The target was a STAS/SEC14 domain-containing protein from Alphaproteobacteria.

Target sequence: MNDYSITTDTRRGLLHIEMRGYWTQQIFDQFAAEYLDALKRMKSAGGLQLALVDGREFSIQAKEISEQFGALIASCKPLHARRTATVVPSHLNKLQAERAGGDLAARYFIDMTEARAWLFGAEAKAA

Starting minibinder sequence: SSPEDRRENQKALPAVLFALDEYDEGRLSRIHKDEYLRAIRRFERKFGGRISPRLRRLFREAERLFTQ

Here is the predicted structure of the unmutated complex.
Amino acid sequence: MNDYSITTDTRRGLLHIEMRGYWTQQIFDQFAAEYLDALKRMKSAGGLQLALVDGREFSIQAKEISEQFGALIASCKPLHARRTATVVPSHLNKLQAERAGGDLAARYFIDMTEARAWLFGAEAKAA
Amino acid sequence: SSPEDRRENQKALPAVLFALDEYDEGRLSRIHKDEYLRAIRRFERKFGGRISPRLRRLFREAERLFTQ
Repeated sequence: MNDYSITTDTRRGLLHIEMRGYWTQQIFDQFAAEYLDALKRMKSAGGLQLALVDGREFSIQAKEISEQFGALIASCKPLHARRTATVVPSHLNKLQAERAGGDLAARYFIDMTEARAWLFGAEAKAA
Repeated sequence: SSPEDRRENQKALPAVLFALDEYDEGRLSRIHKDEYLRAIRRFERKFGGRISPRLRRLFREAERLFTQ
């Protein structure tokens, strides 16, 4: 079982992340490096437009890991997608994810179908 | 206990600690409390006597606080 996957679609400006389980410090460090590399590649290829983070199997993390995740998100702020949908497995997980996200303007969903509808919906983008 | 049991107990510990911290800070709604109580019951049904003493004590504390 993979702890995470990061898939980039530079033609569409889409970042797809899957996250699973309970992370050790080593797993977080590997993810952080790969996440930053993916963001930089997307920026070089015309910018990151959309991100889908599938955390439906992502456990509540230890406090130290959650705090480091928040620091990672903050440090990458200039590289973030225009819209980010993050899917979590429970309302309790949503609380941890929202706190880690800090001032990042991402939307959090329990339902993957709602997340995809919001993220890819043309009507939501027509301002 | 098995390596799988140890891993599952290790995953459950951060979750109950997080839930108790959020309770202490006043950030748990009734929905969060009820959801987590159901999660505790599912875990207890699955692992029963294989739940570590520390985790069991924390589960009982959460059950006491969240049912008030």

All structures and binding effects described here are model predictions, not experimental findings.

## Mutant 1: I31Q and H32L

Under I31Q and H32L, the predicted interface became weaker. In the binder's second helix, I31 had rested against target H91, and H32 against target H91 and L95. The polar Q31 made no lasting contact, and L32 reached only H91. Binder P14 gained a contact with target I60, but binder E35 lost its contact with target S90 and its hydrogen bond to the L92 backbone.

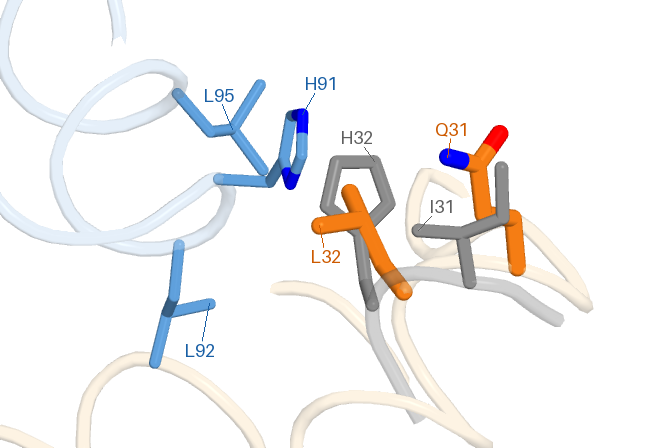
I31Q and H32L near target H91, L92 and L95, with old side chains gray, new ones orange and target residues blue. Dashes in these pictures mark polar contacts in a single prediction; the description keeps to bonds found in a majority of the models.

## Mutant 2: K11R and H32S

After K11R and H32S, the binder was predicted to bind far more loosely. K11, in the first helix, had lain against target Y22, and the mutant could not be placed reliably. Arginine kept the charge but added bulk, while serine was probably too short to cover target H91 and L95. Either could have been responsible.

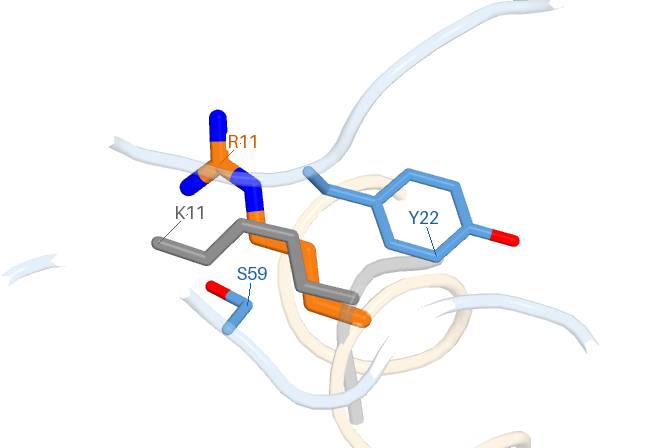
K11R beside target Y22 and S59.

## Mutant 3: I31L and E35T

The mutations I31L and E35T brought a steep decline in predicted binding. E35, in the second helix, had touched target S90 and H91, hydrogen bonding to H91 and to the backbone of both H91 and L92. No dependable binding position emerged. Threonine probably lacked the reach and charge for those bonds, although the reshaped residue 31 may also have mattered.

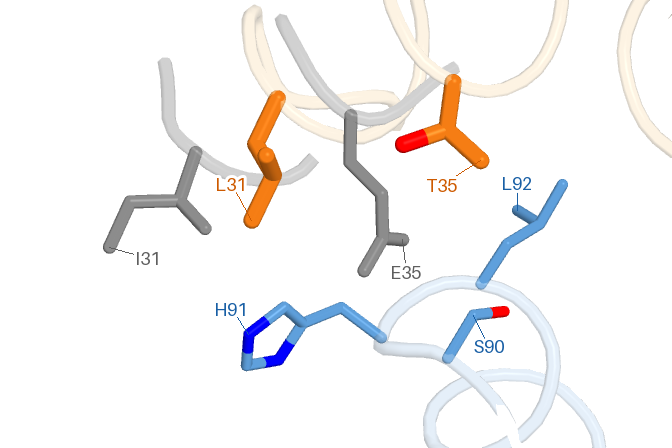
I31L and E35T near target S90, H91 and L92.

## Mutant 4: F18Y and E35V

Following F18Y and E35V, the binder was expected to bind much more weakly. F18, in the first helix, had nestled among target I60, L92, L95 and Q96. Tyrosine added a hydroxyl to this largely nonpolar patch, and valine removed the carboxylate of E35. The modelled complex was too uncertain to show either effect.

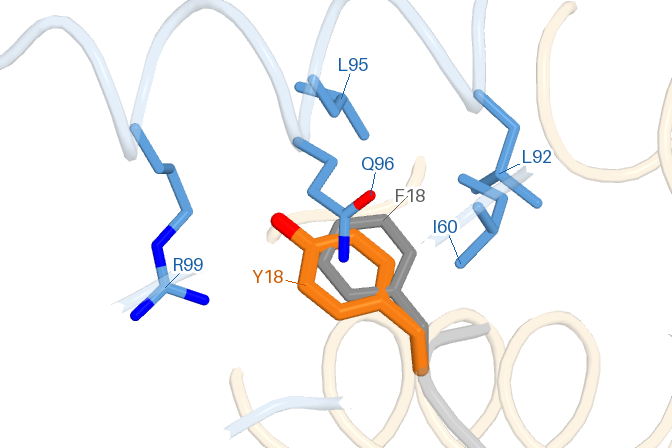
F18Y among target I60, L92, L95, Q96 and R99, overlaid on the earlier design's pose.

## Mutant 5: H32T

The H32T mutant was predicted to bind more tightly than the starting design. Threonine kept the contact with target H91 and exchanged L95 for L92. Its compact, branched side chain may have fitted this end of the target helix better than a ring. H32T was carried forward.

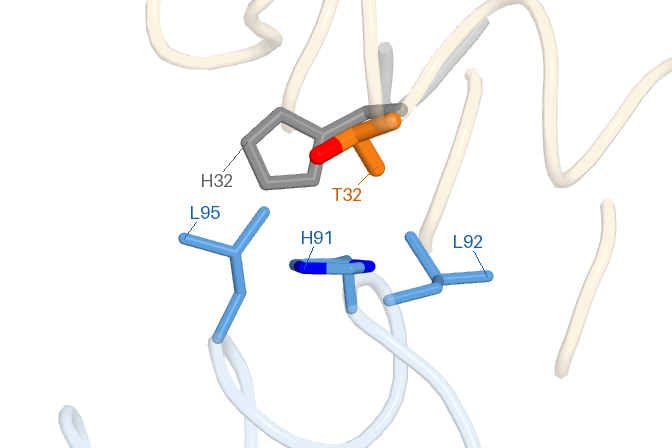
H32T beside target H91, L92 and L95.

## Mutant 6: I31R

According to the prediction, the I31R mutant bound far worse than the best design so far. Isoleucine had offered target H91 a nonpolar surface, and with arginine no reliable complex was found. A long, positive side chain apparently suited this site poorly.

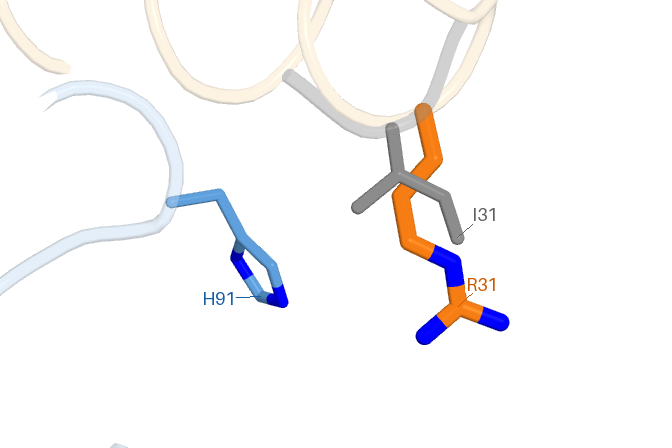
I31R beside target H91, overlaid on the earlier design's pose.

## Mutant 7: E22D and E35L

Under E22D and E35L, the predicted interface became much weaker. E22, in the first helix, had formed a salt bridge with target R99. The mutant's placement was uncertain, but aspartate shortened the reach toward R99, and leucine could not supply the hydrogen bonds of E35. Both polar attachments may have suffered.

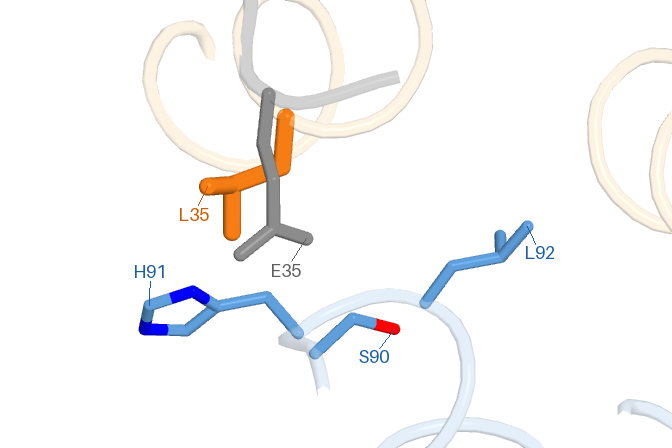
E35L near target S90, H91 and L92, overlaid on the earlier design's pose.

## Mutant 8: S1M and P14A

After S1M and P14A, the binder was predicted to bind tighter. Residue 1 stayed clear of the target, and A14 touched target Y22 as proline had, so the contacts did not explain the gain. Alanine may have steadied the first helix by restoring the backbone NH that proline lacks, though it was not tested alone. Both mutations were kept.

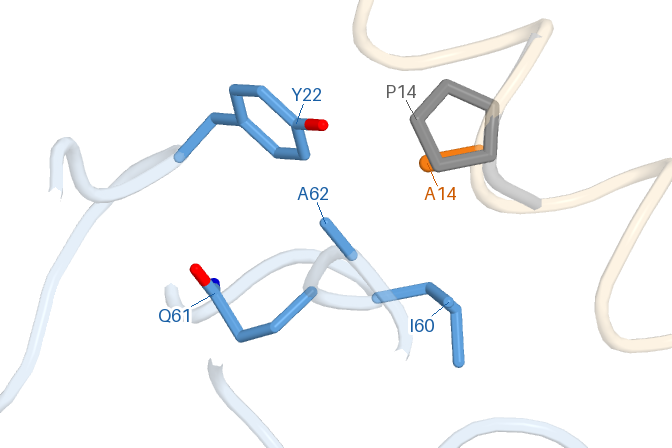
P14A near target Y22, I60, Q61 and A62.

## Mutant 9: I31R

The I31R mutation was made again, now alongside M1 and A14, and predicted binding fell sharply. I31 only grazed target H91 in this background, yet arginine again left the complex unresolved. This suggested that the added charge or bulk mattered more than the lost contact.

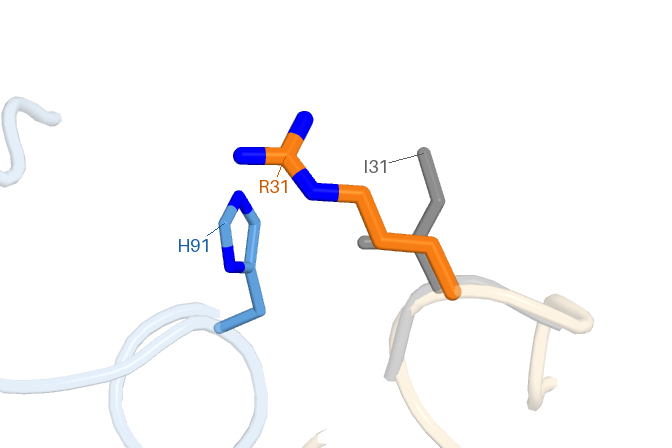
I31R next to target H91, overlaid on the earlier design's pose.

## Mutant 10: E35D

Following E35D, the binder was expected to bind more weakly. Aspartate still touched target H91 and hydrogen bonded to it and its backbone, but lost the S90 contact and the bond to the L92 backbone. Since the charge was unchanged, glutamate's extra methylene probably supplied the necessary reach.

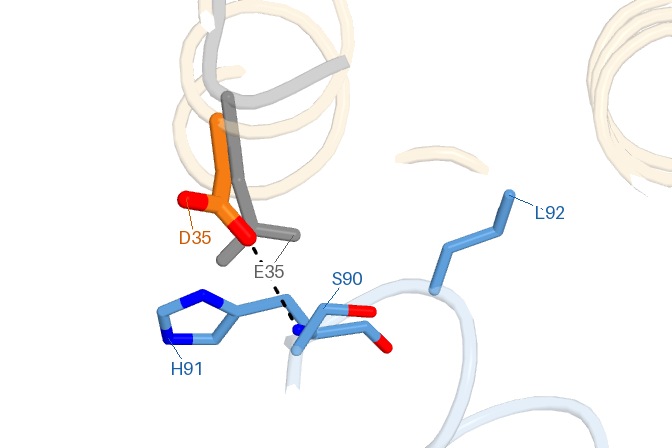
E35D near target S90, H91 and L92.

## Mutant 11: F18L and E35F

The F18L and E35F mutant was predicted to bind far less tightly than the best design so far. It had no trustworthy binding position. Leucine offered less surface to the target patch around I60 and L92, while phenylalanine put a nonpolar ring where E35 had bonded to the target backbone.

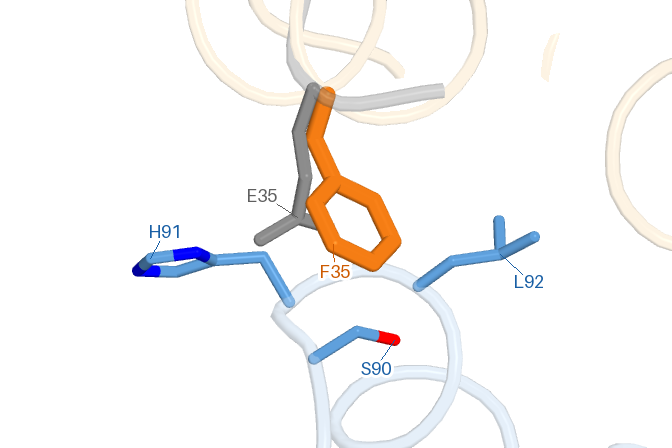
E35F near target S90, H91 and L92, overlaid on the earlier design's pose.

## Mutant 12: K11H and E22H

According to the prediction, the K11H and E22H mutant bound worse than the best design so far. H11 kept the contact with target Y22. H22 touched target L95 and R99 and hydrogen bonded to R99, but the salt bridge was gone, as was the bond from binder E35 to the target L92 backbone. The new contacts apparently did not repay those losses.

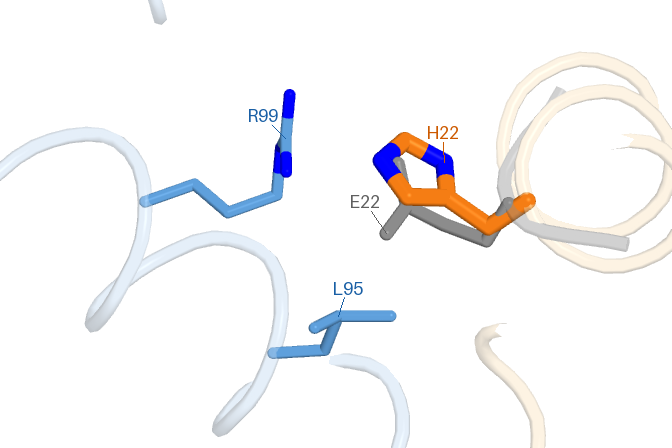
E22H beside target L95 and R99.

## Mutant 13: A14I and E35K

Under A14I and E35K, the predicted interface became far weaker. The binder could not be positioned with any certainty. Lysine reversed the charge at residue 35 and could not accept hydrogen bonds from the target backbone, while isoleucine may have crowded target Y22.

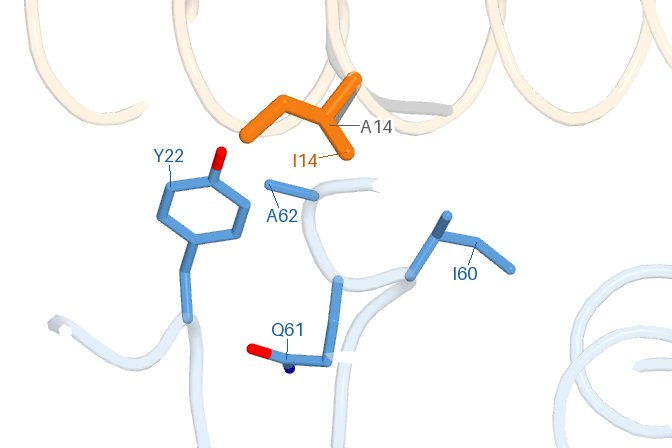
A14I near target Y22, I60, Q61 and A62, overlaid on the earlier design's pose.

## Mutant 14: T32H and T67G

After T32H and T67G, the binder was predicted to bind much more loosely. The restored histidine kept target H91 but traded L92 back for L95, undoing an earlier gain. Residue 67 had no stable target contact before or after, though glycine may have loosened the binder's third helix.

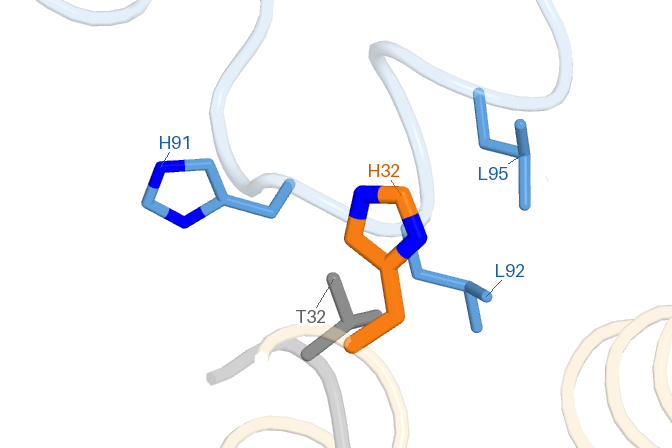
T32H beside target H91, L92 and L95.

## Mutant 15: R7F and Y36V

The mutations R7F and Y36V brought an improvement in predicted binding. R7, in the first helix, had made no lasting contact, whereas F7 met target Y22, plausibly a favorable pairing of aromatic rings. In the second helix, V36 kept tyrosine's contact with target L92 using a smaller, wholly nonpolar side chain. Their contributions could not be separated, and both were carried forward.

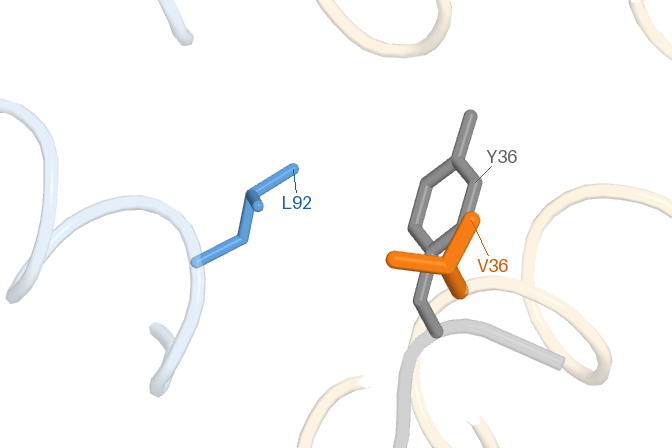
Y36V beside target L92.

## Mutant 16: A14Y and T32H

Following A14Y and T32H, the binder was expected to bind far more weakly. No credible complex was obtained. Tyrosine may have been too large for the space alanine occupied beside target Y22, and histidine again displaced the threonine that had touched target H91 and L92.

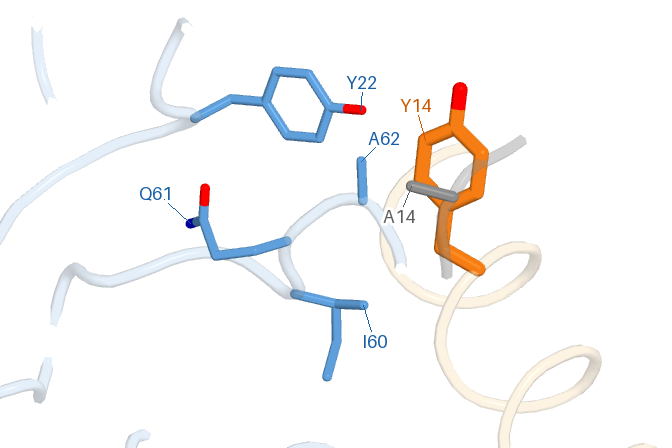
A14Y near target Y22, I60, Q61 and A62.

## The final design

Mutant 15 was the best overall. It carried S1M, R7F, P14A, H32T and Y36V, and was predicted to bind far better than the starting design, with a confidently modelled interface.

Final sequence: MSPEDRFENQKALAAVLFALDEYDEGRLSRITKDEVLRAIRRFERKFGGRISPRLRRLFREAERLFTQ

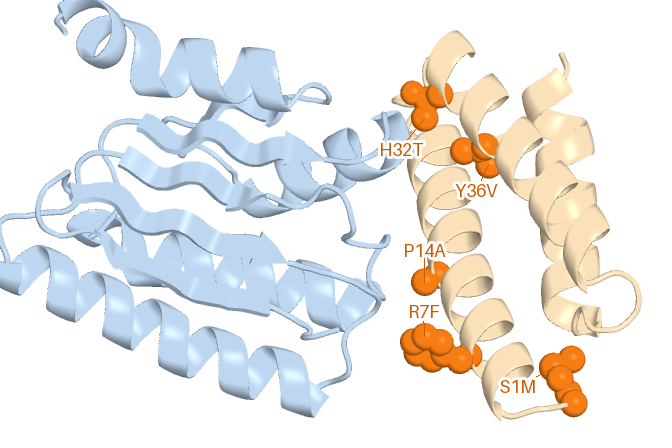
The final complex, with the target pale blue, the binder pale orange and side chains that differ from the start as orange spheres.

The predictions favored a binder that covered the target's nonpolar surfaces and held two acidic attachments. Binder F18 lay among target I60, L92, L95 and Q96, supported by A15, A19 and V36. Binder F7, Q10, K11 and a small A14 gathered around target Y22. The clearest preferences, each isolated by a single mutation, lay around target H91 and L92: a glutamate at binder position 35 to reach their backbone, threonine over histidine at 32, and isoleucine over arginine at 31.

The predictions argued against shortening E35, removing its charge or placing arginine at 31. They also favored keeping F18 and the salt bridge from binder E22 to target R99, and avoiding bulk at binder position 14, although those lessons came only from paired mutations and were less certain.